Our target was the Tir chaperone protein CesT from Vibrio mangrovi, or possibly one domain of it. The site lay mainly on its β-strands, with neighbouring loops and part of a helix at the edges.

Here is the target sequence: MLHHQQIRSMIERQLSHPGLFDSSGKACYQNPDGHGCFLWIPEGEPVIYIYGCLLDIEPRVDGQLLAHALALNLEREMSGSGAIALNTQTHQLVFRMTYPVQRDTNITPLITQFLNRLVQLRQELQQGRGGRGKPSSGRERQTVPVFLQSGSLAWLHQTD

And here is the 64-residue minibinder we started from: MKEIEKEFRRAYRKALKTGRPEDRSFTTNSFAFKLGEGKSEEEQLKIYEMLKKIAEKIEKEARQ

Predicted starting complex, target first:
């Protein structure tokens, strides 16, 4: 079983990014094409979570979009490893994937797979939205955005 | 903090020029990540809201 520090060192080496992960095992990563995601390696589990923002939303006007996101959560690729969630404090829809990490794990194709899926989901949700303008206002704090406490995917902007 | 805020403005304006909403969102989220390291959840949310306000001002300026 790989320990937390071994996983961090392995991934930092593979991405040629020493110091990518902070002290809590979280990182912000951007590939050469400019597409970005967030990574989290928890203590005590040989896994990596990969997170990406799908859309900024306004809950009072984007109800159908939220319903669509919930429906997508029932699709096969979401069972056990993928999830779409709403961060109610920042009004962001977030996509998370969970990947087991072993000594032979290569993170680069996993990030590529994740980013491709993120783009696909974003396009699918935007089709249902009808090309609306970006929501201009945020909502009041509604839930604790604690990454570990809620199990939520919505932690990307709540770093530190 | 002020120097990072200036860096955010430059990065956000650059992301705005790409025309892709995800580039702007990632810019805001990545700077909130950096600035919020080691802070409480309430401080993290305050940082995010501050960056969102700056971003909204930049977008309003770009529409003029």
């Amino acid at each position: 079983m790989l320990h937390h520090q071994q996983i961090r060192s392995m991934i930092e080496r593979q991405l040629s990014h020493p110091g990518l992960f902070d002290s809590s095992g979280k990182a912000c990563y951007q590939n050469p094409d400019g597409h970005g995601c967030f990574l989290w390696i928890p203590e005590g589990e040989p896994v990596i979570y990969i997170y990406g923002c799908l859309l900024d939303i306004e809950p009072r006007v984007d109800g159908q979009l939220l319903a669509h996101a919930l429906a997508l959560n029932l699709e096969r690729e979401m069972s056990g490893s993928g999830a779409i969630a709403l961060n109610t404090q920042t009004h962001q829809l977030v996509f998370r994937m969970t990947y087991p990490v072993q000594r032979d794990t290569n993170i680069t194709p996993l990030i590529t797979q994740f980013l491709n899926r993120l783009v696909q989901l974003r396009q699918e949700l935007q089709q249902g939205r009808g090309g609306r303008g970006k929501p201009s206002s945020g909502r009041e704090r509604q839930t604790v955005p604690v990454f570990l406490q809620s199990g939520s995917l919505a932690w990307l902007h709540q770093t530190d | 903090m002020k120097e990072i805020e200036k860096e955010f403005r430059r990065a956000y304006r650059k992301a705005l020029k790409t025309g892709r909403p995800e580039d702007r969102s990632f810019t805001t989220n990545s700077f909130a990540f950096k600035l919020g390291e080691g802070k409480s959840e309430e401080e993290q949310l305050k940082i995010y809201e501050m960056l969102k306000k700056i971003a909204e001002k930049i977008e309003k300026e770009a529409r003029q």

All the structures and effects on binding came from a prediction model, and none from an experiment. Each step was built on the best design so far, the working design, and compared with it.

## Step 1: F26Y/N29Q

We began with F26Y/N29Q, in the binder's second helix. Phe26 lay against the target's Cys28, Gln30, Gly36 and Phe38, while Asn29 touched Phe38 and hydrogen-bonded to Gln92. The modelled interaction got much weaker, and the binder could no longer be placed reliably. Both swaps added bulk and may have crowded the strands, though their effects could not be separated.

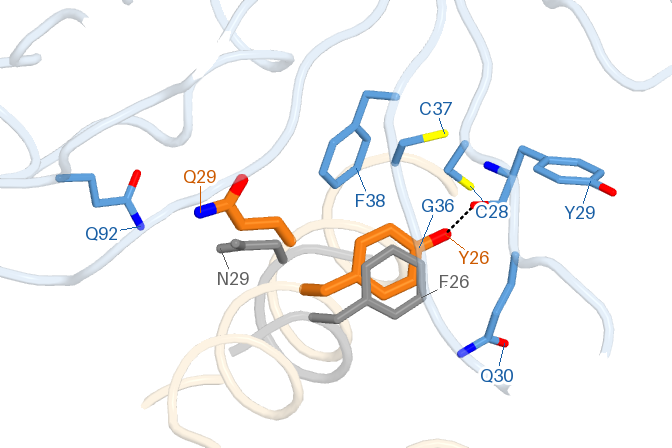
F26Y/N29Q near the target's Cys28, Phe38 and Gln92, with old side chains in gray, new ones in orange and target residues in blue. In every panel, a dashed line is a polar contact in that particular model; the discussion ignores those that don't recur across predictions.

## Step 2: N29T

N29T changed only the asparagine that reached the target's Phe38 and Gln92. It was predicted to be harmful, and no dependable binding position emerged. Threonine branches close to the backbone and has no amide, so it probably could not reproduce asparagine's fit.

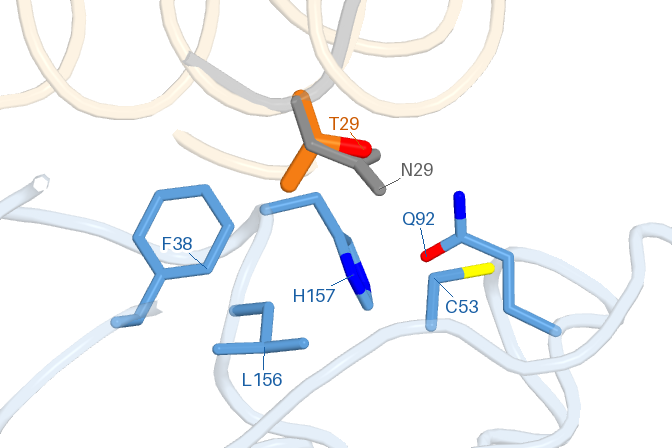
N29T laid onto the earlier design's pose, with the target's Phe38, Cys53 and Gln92.

## Step 3: E41V

E41V replaced a glutamate in the third helix that only grazed the target's Gln149 and Trp155. The design ranked worse, and its placement became uncertain. Such faint contacts did not explain the result, although valine is generally less comfortable in a helix.

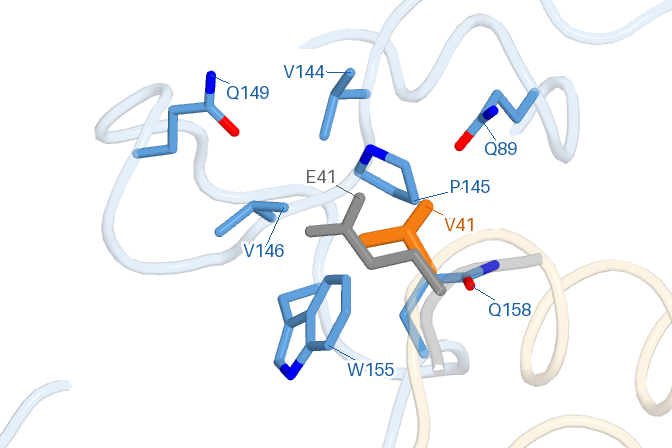
E41V laid onto the earlier design's pose, near the target's Gln149 and Trp155.

## Step 4: S25E

Back in the second helix, S25E replaced a serine that hydrogen-bonded to the target's Asp56. The predicted effect was negative, and the model settled on no clear arrangement. A longer, negatively charged side chain beside an aspartate was plausibly repelled where a small hydroxyl had fitted.

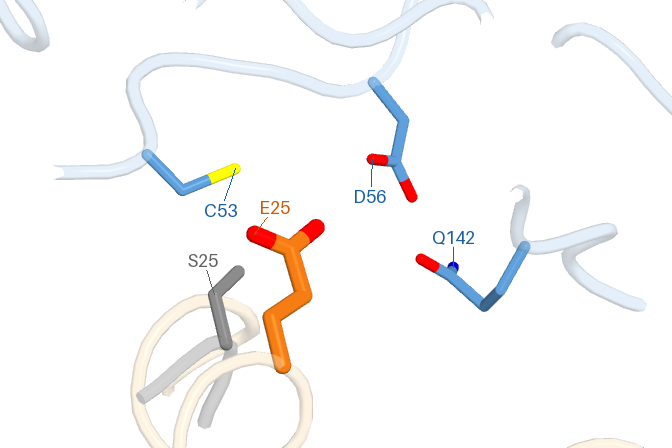
S25E with the target's Cys53, Asp56 and Gln142.

## Step 5: F33M/E37D

Next came F33M/E37D. Phe33, in the second helix, rested on the target's Lys26, Ala27, Cys28 and Phe38. Glu37, in the following loop, touched the target's Asp22 despite their like charges.

The modelled interaction got stronger, and this became the working design. Met33 kept the phenylalanine's partners. Asp37 stayed near Asp22 but added hydrogen bonds to the backbone and side chain of the target's Ser23. The binder also shifted, bringing its Ser30 against Cys28. The shorter acid may have suited that loop, or flexible methionine may have let the helix settle, but neither swap was tried alone.

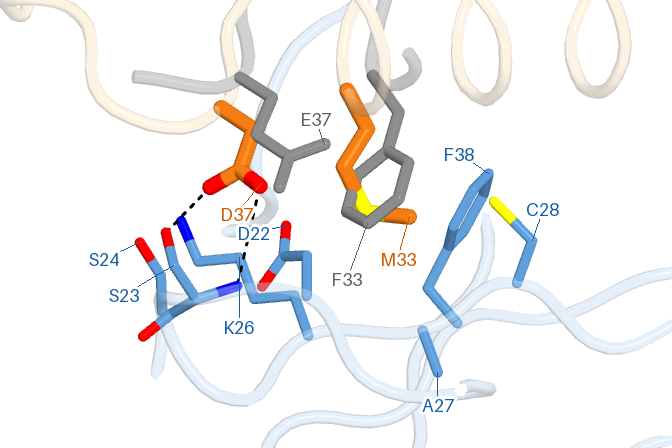
F33M/E37D with the target's Asp22, Ser23, Lys26, Ala27, Cys28 and Phe38.

## Step 6: S25A

S25A removed the hydroxyl from Ser25, which in the shifted arrangement only brushed the target's Cys53 and Glu140. This brought a predicted loss. Ala25 made no lasting contact, the binder moved, and its Arg20 lost a hydrogen bond to the backbone of the target's Asp33. Taken with the glutamate result, this suggested that the position wanted something small, polar and uncharged.

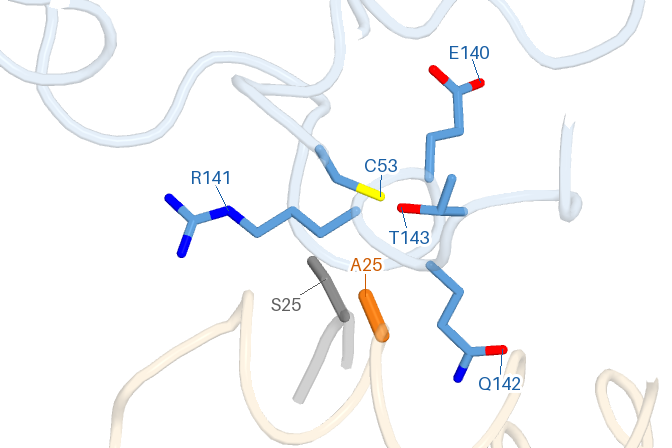
S25A with the target's Cys53, Glu140 and Gln142.

## Step 7: D37V/Y48D

D37V/Y48D altered both the loop and the third helix. Asp37 had been hydrogen-bonding to the target's Ser23, while Tyr48 leaned on Thr90 and hydrogen-bonded to the Gln142 backbone. The design ranked far worse, with no trustworthy placement. Valine's side chain cannot form hydrogen bonds, and aspartate lacks tyrosine's ring and reach, so either swap could have been responsible.

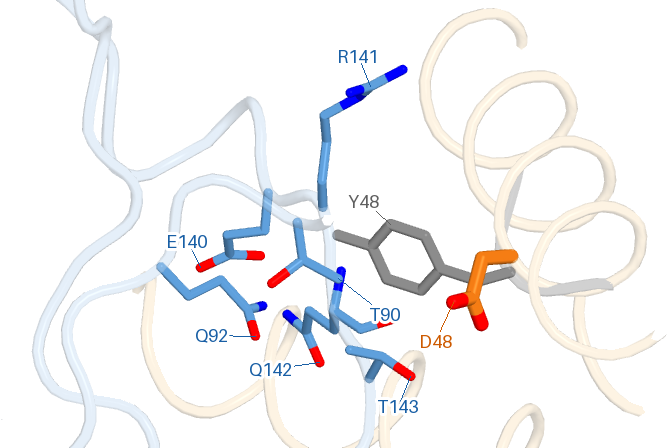
Y48D laid onto the earlier design's pose, with the target's Thr90, Gln92 and Gln142.

## Step 8: P21K/Y48L

In P21K/Y48L, the same tyrosine beside Thr90 and Gln142 changed along with Pro21, a second-helix residue just within reach of the target's Glu140. The predicted effect was strongly negative.

Lys21 merely skimmed Glu140 and Arg141, and Leu48 met the target's Leu148 in place of the tyrosine's partners. The binder shifted and lost the bond from its Arg20 to Asp33. Losing the hydroxyl-bearing ring may have mattered, but so may losing proline's rigidity.

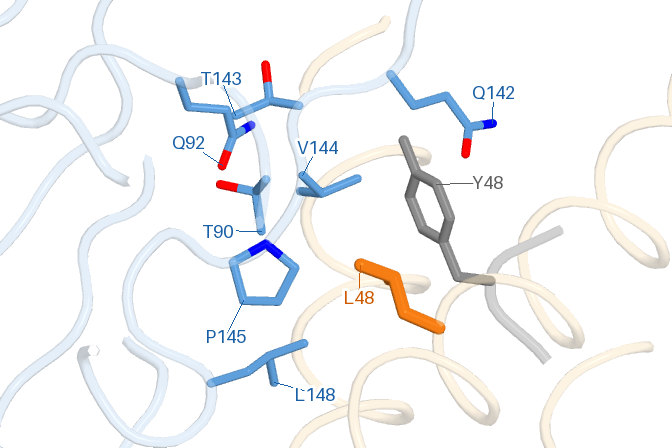
Y48L with the target's Thr90, Gln142 and Leu148.

## Step 9: F26L/N29S

F26L/N29S made two side chains in the second helix smaller. Phe26 now covered the target's Cys28, Gln30, Gly36, Cys37 and Phe38, and Asn29 also touched Phe38. There was a large predicted loss, and the binder's position was left unresolved. Smaller residues may have left gaps over the strands, though this pair could not tell us which gap mattered.

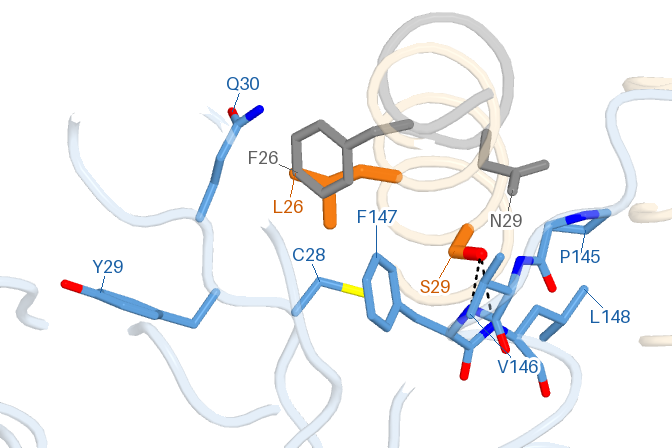
F26L/N29S with the target's Cys28, Tyr29, Gln30 and Phe147.

## Step 10: S30T

S30T added a methyl group to a second-helix serine nestled against the target's Cys28 and Phe38. The modelled interaction got weaker. Thr30 still touched Cys28 but no longer Phe38, and the binder moved. There was probably too little room for a branched side chain.

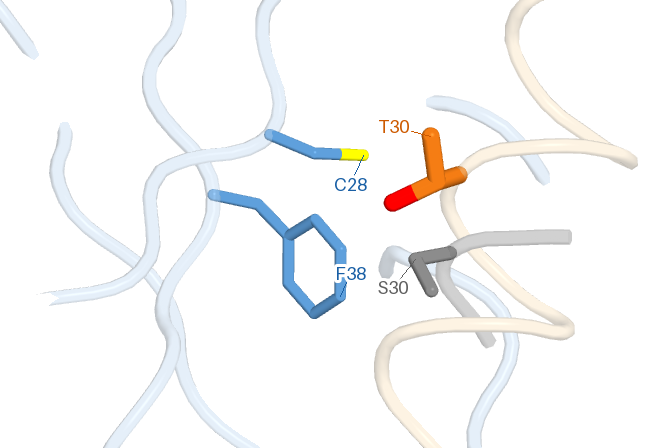
S30T with the target's Cys28 and Phe38.

## Step 11: F26L/Y48F

F26L/Y48F combined leucine in place of the ring over the target's Gly36 and Phe38 with removal of the hydroxyl from Tyr48, the partner of Thr90 and Gln142. The pair was predicted to be very harmful, and the model could not dock it convincingly. Lost aromatic contact or a lost hydrogen bond might each have contributed.

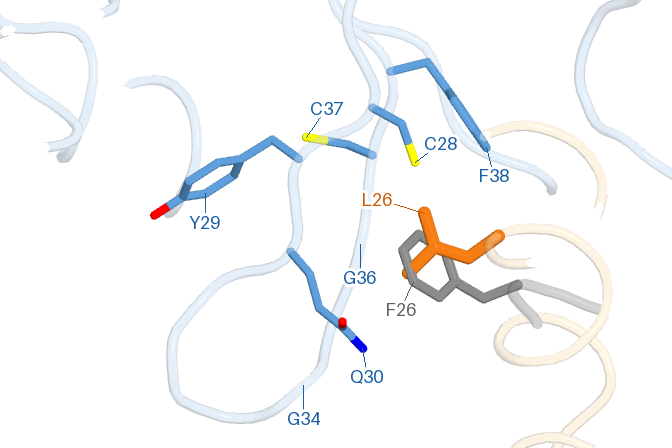
F26L with the target's Cys28, Gln30, Gly36, Cys37 and Phe38.

## Step 12: F26L

F26L then appeared alone, changing only the residue that spanned the target's Cys28, Gln30 and Gly36 through Phe38. It ranked far worse, again with no reliable placement.

This swap was thus enough for a large predicted loss, so steps 9 and 11 said little about their other swaps. Glycine leaves a strand's backbone exposed, and a flat ring probably covered that patch better than branched leucine could. Tyrosine kept the ring in step 1, but came with an extra hydroxyl and a second swap.

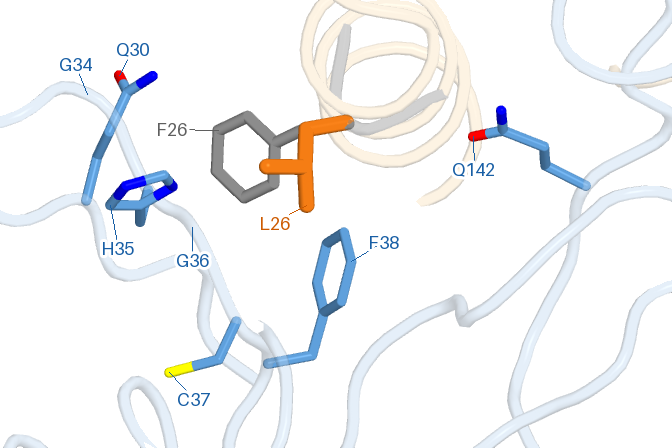
F26L laid onto the earlier design's pose, with the target's Gln30, Gly36, Cys37 and Phe38.

## Step 13: R24K

R24K exchanged one positive side chain for another in the second helix, where Arg24 had only fleeting contact with the target's Glu140. The swap was predicted to be helpful and joined the working design. Lys24 had no steady partner, but the binder shifted and its Ser25 came to rest on the target's Cys53. Any benefit seemed indirect, since the lysine's own contacts offered no explanation.

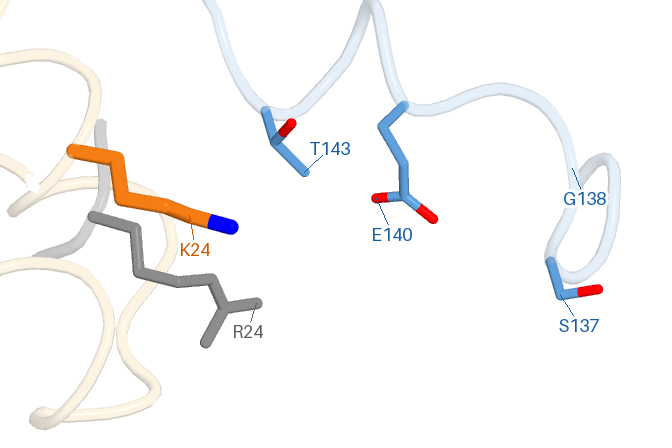
R24K with the target's Ser137, Gly138, Glu140 and Thr143.

## Step 14: E49Y

E49Y replaced a third-helix glutamate that had no consistent contact with the target. The result was a predicted gain, and the tyrosine was carried forward. Tyr49 lay against the target's Gln89 and hydrogen-bonded to its backbone. With a shift of the binder, neighbouring Tyr48 also gained a hydrogen bond to Gln92. A large ring with a hydrogen-bond donor apparently engaged a loop that glutamate had left unused.

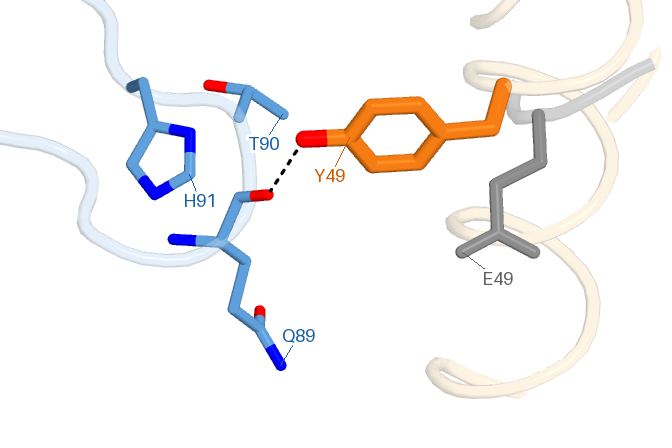
E49Y with the target's Gln89, Thr90 and His91.

## Step 15: D37R

D37R reversed the charge of the loop residue that sat near the target's Asp22 and hydrogen-bonded to Ser23. The design ranked worse. Arg37 touched Asp22 without forming a salt bridge, and the Ser23 bonds disappeared. The binder's Met33 also lost the target's Lys26, although Tyr48 gained contact with Gln92. Those short-range hydrogen bonds were apparently worth more than relief from the like charge.

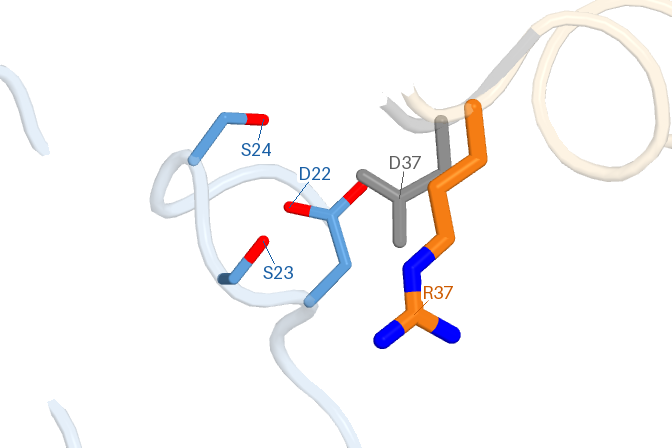
D37R with the target's Asp22, Ser23 and Ser24.

## Step 16: M33N/Y49Q

M33N/Y49Q introduced an amide at each position. Met33 had been resting on the target's Lys26, Ala27 and Phe38, and Tyr49 had been holding Gln89. The modelled interaction got weaker. Asn33 made only glancing contacts with Asp22, Lys26, Phe38 and Tyr51, while Gln49 found no stable partner. Both positions probably needed more nonpolar surface, but the loss could not be assigned to either alone.

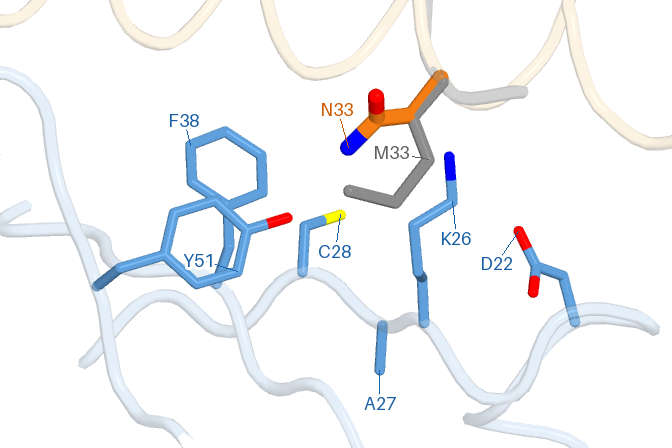
M33N with the target's Asp22, Lys26, Ala27, Phe38 and Tyr51.

## Step 17: Y49W

Y49W enlarged the ring that lay on the target's Gln89 and bonded to its backbone. It was predicted to be harmless but no real improvement, so tyrosine stayed. Trp49 kept the backbone hydrogen bond and leaned on Thr90 instead. The binder's Tyr48 gained contact with Gln92, while its Glu22 lost a salt bridge to the target's Arg122. Either aromatic donor seemed able to serve here.

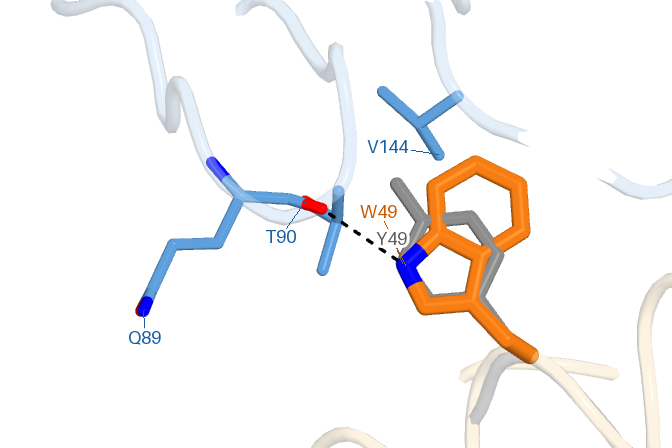
Y49W with the target's Gln89, Thr90 and Val144, with the old binder laid onto the new pose.

## What this target wants

The best design was the one from step 14, carrying R24K/F33M/E37D/E49Y. It ranked far better than the start, and its interface was predicted with confidence.

Here is its sequence: MKEIEKEFRRAYRKALKTGRPEDKSFTTNSFAMKLGDGKSEEEQLKIYYMLKKIAEKIEKEARQ

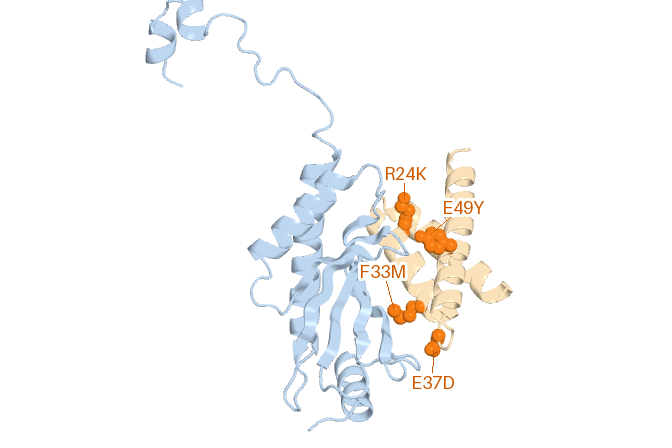
The final complex, with the target in pale blue, the binder in pale orange and side chains that differ from the start as orange spheres.

The predictions favored a close-fitting second helix over the target's strands. That meant phenylalanine at binder position 26 above Gly36 and Phe38, asparagine at 29 toward Gln92, and small serines at 25 and 30. A sizeable nonpolar residue at 33, here methionine, covered Lys26, Ala27 and Phe38.

Around that centre, they favored aspartate at 37 for the target's Ser23, and an aromatic hydrogen-bond donor at 49 for the Gln89 backbone. Tyr48 also looked worth keeping for Thr90 and Gln92, although it was never changed alone. Lysine was preferred to arginine at 24, for unclear reasons. At the rim, the binder's Glu22 and Lys52 formed salt bridges with Arg122 and Asp56, its Arg20 bonded to the Asp33 backbone, and its Leu45 touched Gln89, but none of these was varied.

The predictions argued against leucine at 26, threonine at 29 or 30, glutamate or alanine at 25, and valine at 41. They also disfavored arginine at 37, where a better charge match came at the expense of well-placed hydrogen bonds.